Mutating a minibinder against a cupin

The surface we are looking at belongs to a cupin from the PVC group. It takes in a strand near the start of the target's chain, a loop near its end, and neighbouring loops from the middle. An 88-residue minibinder covers it with its second helix, a connecting loop and two strands.

Here is the target, which may be one domain of a larger protein: MSQTYSLIDDAHAQKERFDWGELHWYASGALSAASGLTVGRCILNAKSANPIHYHPNCEEVLHVLSGEIEHYIDGEGWFSMNAGDSITIPVNLKHGARNVGDGDAHLLIAFSSPERQTIGEFE

And here is the starting binder: QRPLTDEEIERLAERMVAYLERQGLLNSPRSLQTRDEVLEQLLDILRHYREMQEQGEPGATYVEISLPYEDDDGEVRIRPVFLDIRLR

Co-folded model of the target and the binder:
Amino acid sequence: MSQTYSLIDDAHAQKERFDWGELHWYASGALSAASGLTVGRCILNAKSANPIHYHPNCEEVLHVLSGEIEHYIDGEGWFSMNAGDSITIPVNLKHGARNVGDGDAHLLIAFSSPERQTIGEFE
Amino acid sequence: QRPLTDEEIERLAERMVAYLERQGLLNSPRSLQTRDEVLEQLLDILRHYREMQEQGEPGATYVEISLPYEDDDGEVRIRPVFLDIRLR
């Protein structure tokens, strides 16, 4: 029995737009492209930050593709991440990212669920 | 803040769905999720939030839900919606 594969280029990604940037989704349950994962790209506008949040149903890997960011981990504070750096964020741990550079930051993001959930706090 | 009860979770999820309906976000021909599917998502998220409360973790002020829809060109787009989880 063969399984089908899914090929999603960026032009066909499902895109969420925010005042701080964008999320582009390449694999997820909603895309019928993954049964165990969500994978996308976060674009943080210059000098912008996403809200502090956590994922109650999955862990996350965040990898900096380009740009310079600071990453927040609850209980640890903010620290720098540069292109090539990765962090694995466990389920339920509050986190966030802010772009400290003058251009867009691009982050690869992957989650251990096809239906990632997000809960957060407004500033 | 004490953990949400089952009754409070159901009431809050129904209130959130009612809000989404009033905003025209659920019952349009372009919506790609049903009311019941969105309700089940919210119930699941709120049950996870209760688990956090039971562990004594800090509170939260919103739940994010992503609503897929089909645009005029037939492309799937996602509308993020932030829903206040504090009871009134």

All structures and binding outcomes here are computed, and none has been tested by experiment. Each variant is built on the running best, which at first is the starting design.

We begin in the binder's second helix with Ile45Gln. The isoleucine rests against the target's Gln117 and Ile119. As a result of this mutation, predicted affinity drops, and we keep the isoleucine. The variant has no reliable bound arrangement, probably because a polar amide makes a poor partner for the hydrophobic Ile119.

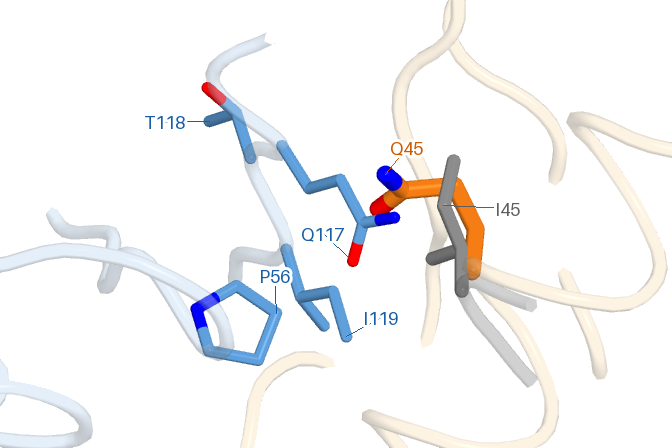
Ile45Gln is overlaid on the earlier pose, with the old side chain gray, the new one orange, and target residues Pro56, Gln117, Thr118 and Ile119 blue. Each close-up shows one of several predicted models, with close polar atoms joined by dashes; the description keeps to bonds found in a majority of the models.

Further along that helix, Met52Glu replaces a methionine lying against the target's Tyr54 and Asn92. When it is introduced into the running best, modelled binding declines, so methionine stays. The binder can no longer be placed with confidence. A flexible, nonpolar chain presumably suits the tyrosine ring better than a carboxylate, which is costly to take out of water.

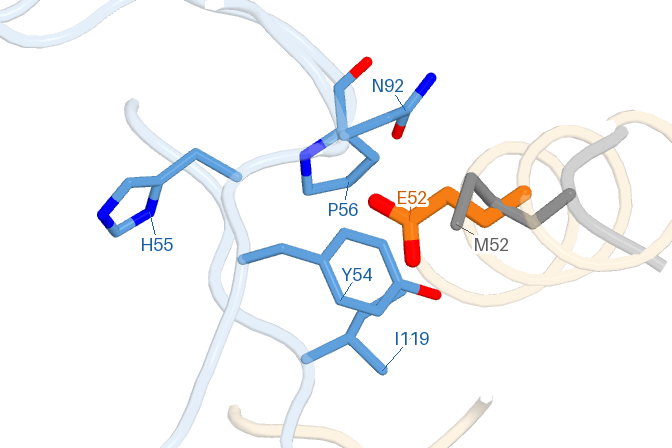
Met52Glu is overlaid on the earlier pose, near target Tyr54, Pro56 and Asn92.

Pro58Asp changes a binder loop proline that only grazes the target's Lys94 and Glu121. With the binder modified this way, its predicted affinity rises, and we carry the mutation forward. The aspartate makes no lasting contact, but its neighbour Glu57 gains a salt bridge to the target's Lys94. Removing the rigid proline may let the loop adjust.

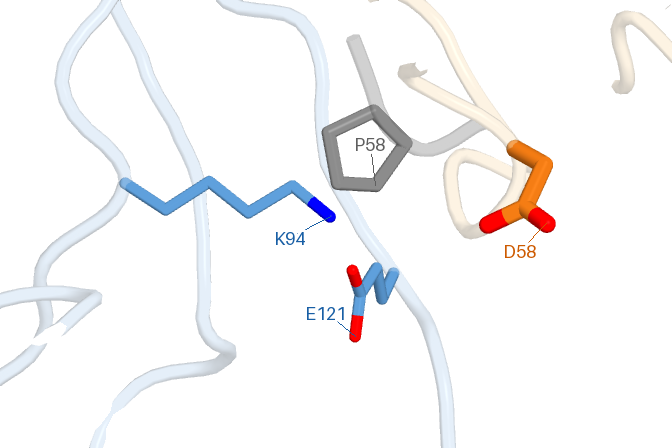
Pro58Asp is shown with target Lys94 and Glu121.

In the binder's first strand we have Glu64Thr. The glutamate leans on the target's Thr118, shares a backbone hydrogen bond with it, and sits near the target's similarly charged Glu16. For this variant, binding is expected to decrease sharply, and we set it aside. No dependable pose emerges. Removing a repulsion sounds helpful, but a short, branched side chain may sacrifice packing that a longer one supplies.

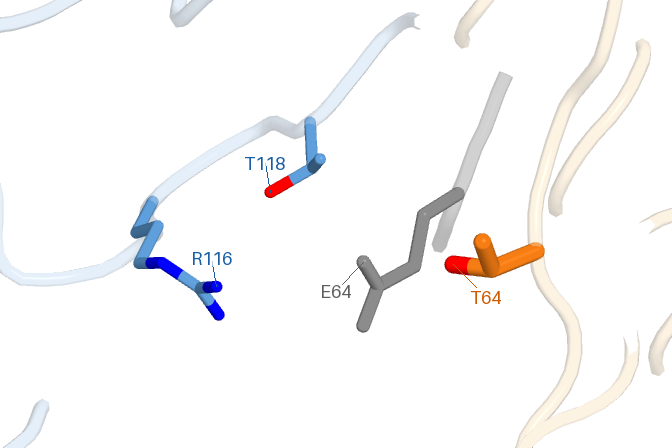
Glu64Thr is shown with target Arg116 and Thr118.

Next door, Val63Thr alters a valine that touches the target's Ile119. As a result, much of the predicted affinity is lost, so valine remains. The modelled complex becomes uncertain. Threonine has nearly the same shape as valine, which suggests that the trouble is a hydroxyl in a hydrophobic contact.

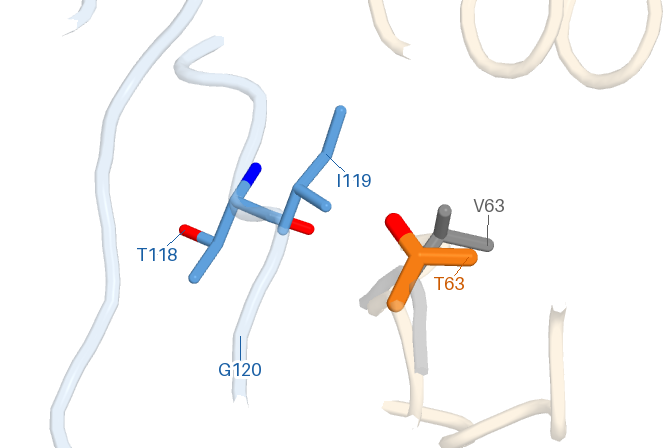
Val63Thr is overlaid on the earlier pose, beside target Thr118, Ile119 and Gly120.

In the binder's second strand, Val76Ile enlarges a residue that just brushes the target's Gln14 and Ala30. When it enters the running best, computed binding holds steady, and we stay with valine. Isoleucine also only skims Gln14, so its extra carbon seems to find little to do.

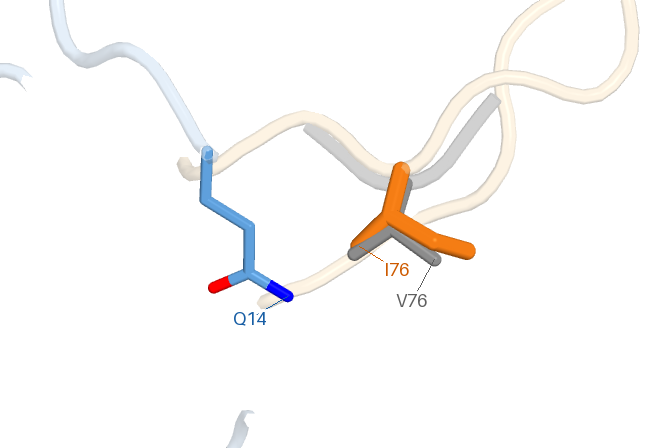
Val76Ile appears beside target Gln14, with the old binder overlaid on the new pose.

Back in the first strand, consider Tyr62Asp. The tyrosine lies across the target's Gly120, Glu121 and Phe122, and its backbone hydrogen-bonds to that of Gly120. Through this mutation, predicted affinity falls steeply, and the variant is dropped. There is no trustworthy pose to inspect, but losing a broad ring and putting a negative charge near Glu121 could both hurt.

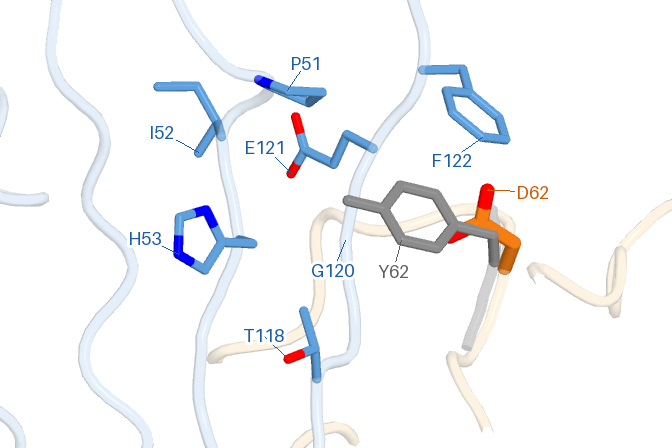
Tyr62Asp is overlaid on the earlier pose, near target Pro51, Gly120, Glu121 and Phe122.

Arg77Gln changes a second-strand arginine in glancing contact with the target's Gln14. Here binding is expected to increase, and this becomes the running best. The glutamine has no persistent contact at this stage. In the starting design the arginine sits near the target's Arg17, so relief of charge repulsion is a plausible reason.

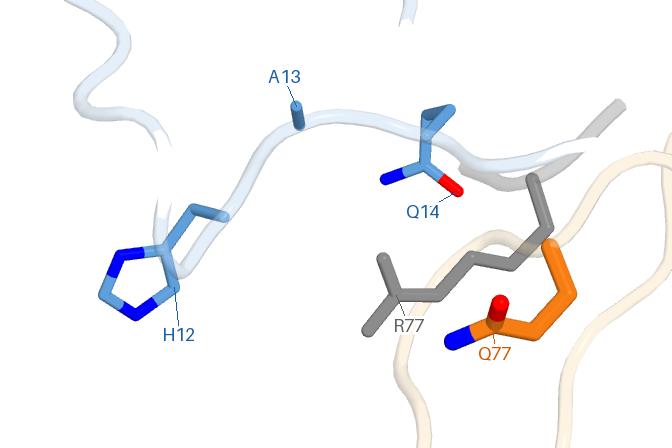
Arg77Gln is shown with target His12, Ala13 and Gln14.

Tyr62Gln puts a neutral amide in place of the ring that covers the target's Gly120 through Phe122. The result is a large loss of predicted affinity, and we keep tyrosine. The binder finds no convincing placement. Since glutamine is uncharged, the missing ring looks like the more general problem.

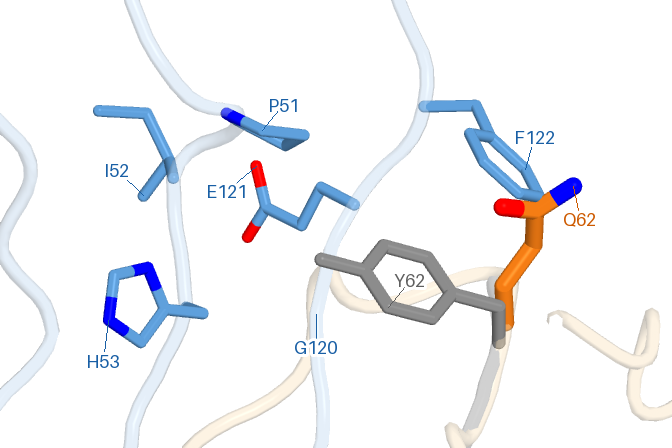
Tyr62Gln is overlaid on the earlier pose, near target Gly120, Glu121 and Phe122.

Tyr62Ile offers those same target residues a branched hydrocarbon instead of the tyrosine. When it is introduced, modelled binding declines severely, and the running best stands. Again the pose is unresolved, and hydrophobicity alone appears to be insufficient here.

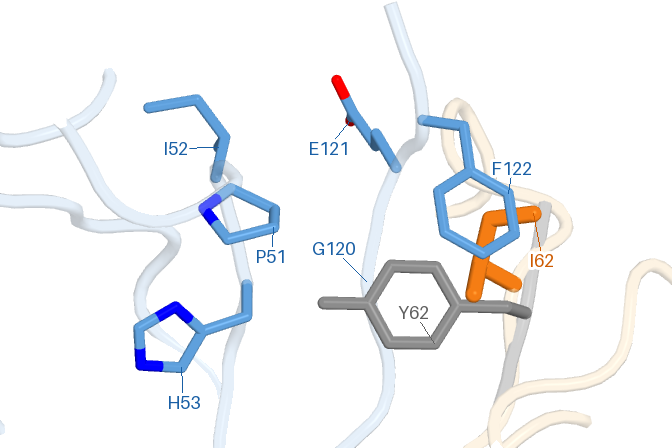
Tyr62Ile is overlaid on the earlier pose, near target Pro51, Gly120 and Phe122.

Leu42Val shortens a residue of the second helix that has no regular contact with the target. With this modification, predicted affinity is about the same, and leucine is retained. Valine stays clear of the target too. Elsewhere, binder Ile78 gains a backbone hydrogen bond to target Gln14, while binder Val76 slips off that glutamine, and target Glu16 loses its contacts with binder Ser66 and Ile78. These shifts may roughly cancel.

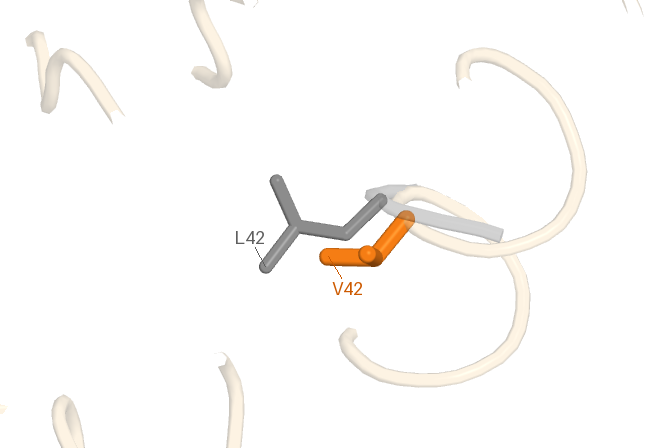
Leu42Val is shown with no target residue close enough to draw.

Now take Tyr62Leu, which sets a differently branched chain where the tyrosine meets the target's Gly120 through Phe122. Binding is expected to fall far below that of the running best, so we discard it. No reliable complex is found. Leucine, unlike isoleucine, does not branch next to the backbone, so the likelier fault in both is the lack of a flat aromatic face.

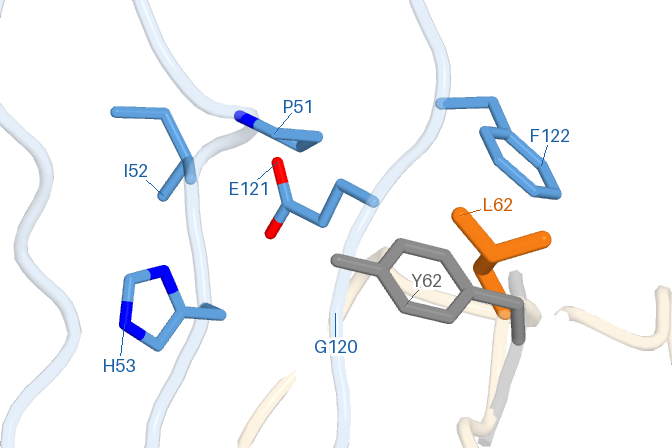
Tyr62Leu is overlaid on the earlier pose, near target Gly120, Glu121 and Phe122.

In the second strand, Ile78Ser replaces an isoleucine resting on the target's Gln14 and Glu16. As a result, predicted affinity is gained, and we adopt the serine. It still touches both residues, and adds a hydrogen bond to Gln14 and a backbone pairing with the target's Lys15. A small polar residue probably suits these polar neighbours and lets the strands draw together.

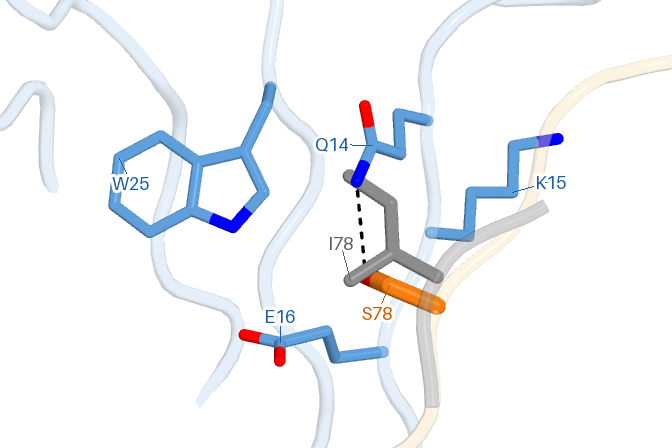
Ile78Ser is shown with target Gln14, Lys15, Glu16 and Trp25.

Tyr62Phe removes the hydroxyl from the ring lying over the target's Gly120 through Phe122. When it joins the running best, computed binding improves, and it stays in. Phenylalanine preserves those contacts and the backbone bond, and also reaches the target's Pro51, although binder Asp58 loses a backbone hydrogen bond to target Lys94. Without its hydroxyl, the ring may settle more easily against the nonpolar proline.

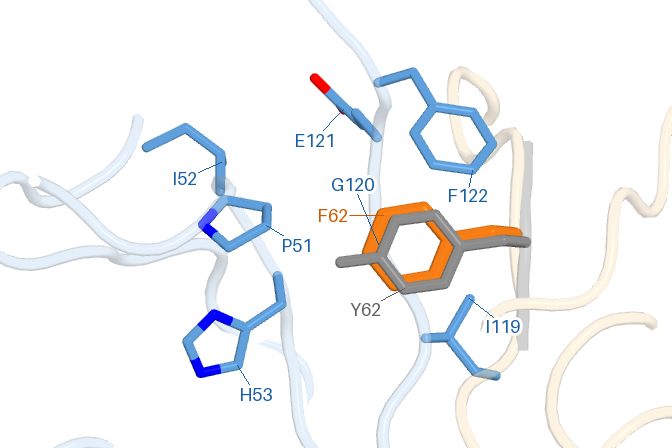
Tyr62Phe is shown with target Pro51, Gly120, Glu121 and Phe122.

Glu64Met returns us to the first-strand glutamate that pairs with the target's Thr118 and lies near its Glu16. Through this mutation, predicted affinity rises, and we carry it forward. Methionine keeps the packing and backbone bond with Thr118 and now touches the target's Phe18. Threonine removes the charge too, so the benefit likely depends on having a long, flexible, nonpolar chain.

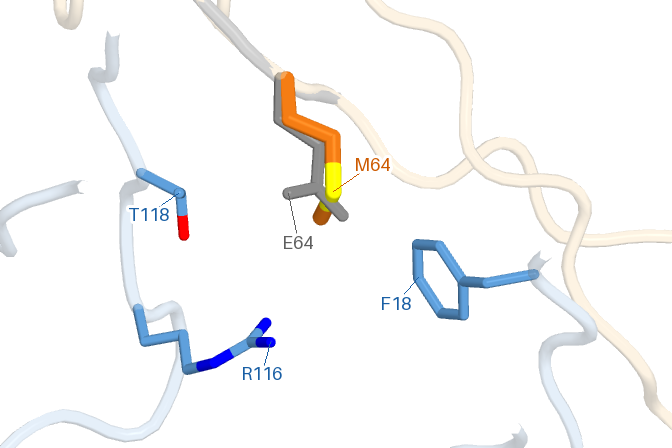
Glu64Met is shown with target Phe18, Arg116 and Thr118.

Phe82Tyr adds a hydroxyl to a second-strand ring nestled against the target's Phe18 and Phe122. Binding is expected to stay level with the running best, which keeps its phenylalanine. Tyrosine holds both contacts, touches the target's Pro51 and hydrogen-bonds to its Trp20. The new bond may only repay the cost of stripping water from the hydroxyl.

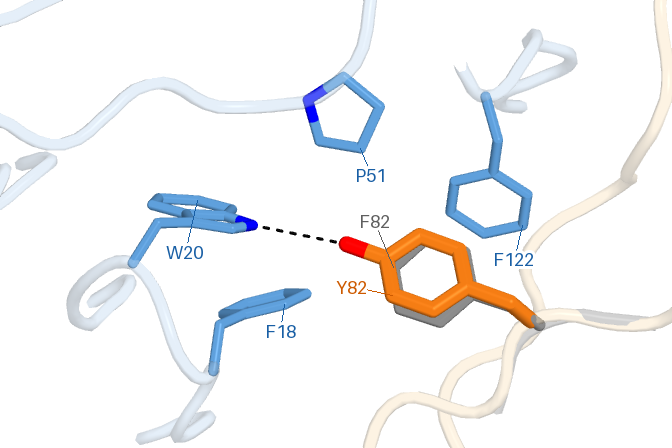
Phe82Tyr is shown with target Phe18, Trp20, Pro51 and Phe122.

Val76Gln changes the second-strand valine, which by now sits against the target's Gln14. Predicted affinity is neither gained nor lost as a result, so valine stays. The glutamine touches the target's Leu31 and Gln14 and hydrogen-bonds to the latter, but binder Ser78 loses its own bond to Gln14. It looks like one bond traded for another.

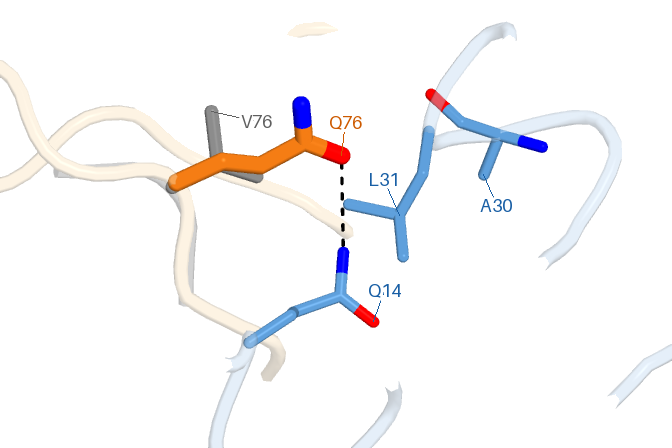
Val76Gln is shown with target Gln14, Ala30 and Leu31.

Phe62Ile replaces the first-strand ring that contacts the target's Pro51 and Gly120 through Phe122. When it is introduced, modelled binding declines steeply, and we keep phenylalanine. The binder shifts, leaving isoleucine without a stable contact. Binder Thr61 loses its backbone bond to target Gly120 and its contact with Glu121, and binder Met52 leaves target Asn92. The ring seems to hold its neighbours in register.

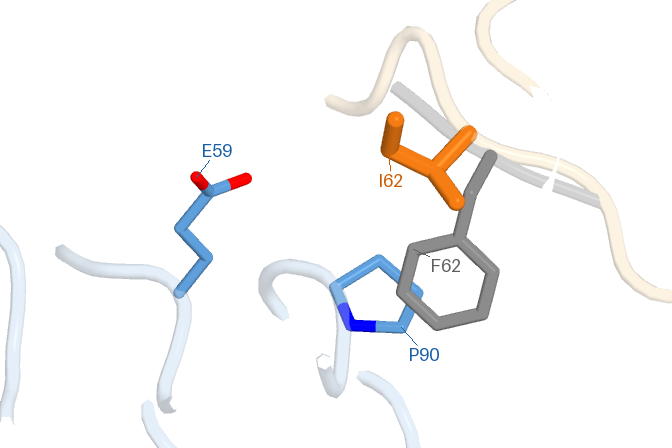
Phe62Ile appears with target Glu59 and Pro90, with the old binder overlaid on the new pose.

The best design overall carries Pro58Asp/Tyr62Phe/Glu64Met/Arg77Gln/Ile78Ser. Its interface is confidently modelled, and it is predicted to bind far better than the starting design.

Here is its sequence: QRPLTDEEIERLAERMVAYLERQGLLNSPRSLQTRDEVLEQLLDILRHYREMQEQGEDGATFVMISLPYEDDDGEVQSRPVFLDIRLR

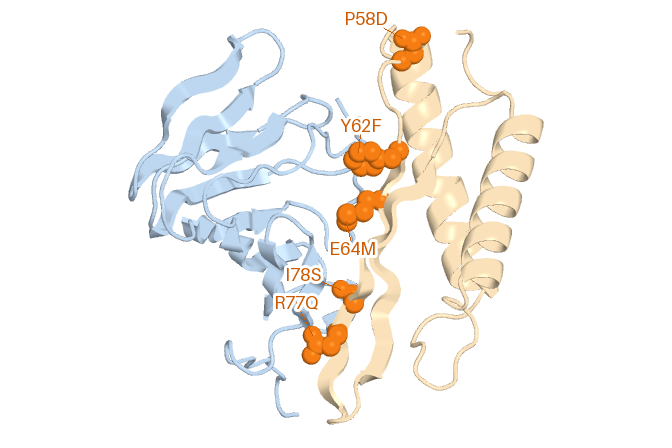
The final complex has the target in pale blue and the binder in pale orange, with side chains that differ from the start as orange spheres.

So what does this target want? Along its terminal loop, the predictions favor backbone pairing supported by nonpolar side chains: an aromatic ring at binder position 62, preferably phenylalanine, valine at 63, and methionine at 64 reaching the target's Phe18. In the binder's helix, they favor keeping Ile45 against target Ile119 and Met52 against target Tyr54.

Along the target's polar strand, the predictions favor a small hydrogen-bonding serine at binder position 78 and neutral glutamine over arginine at 77. In the binder's loop they prefer aspartate to proline at 58, while positions 42, 76 and 82 tolerate the mutations tried without benefit. What they advise against is polarity at 45, 52 or 63, a short branched residue like threonine at 64, and giving up the aromatic ring at 62.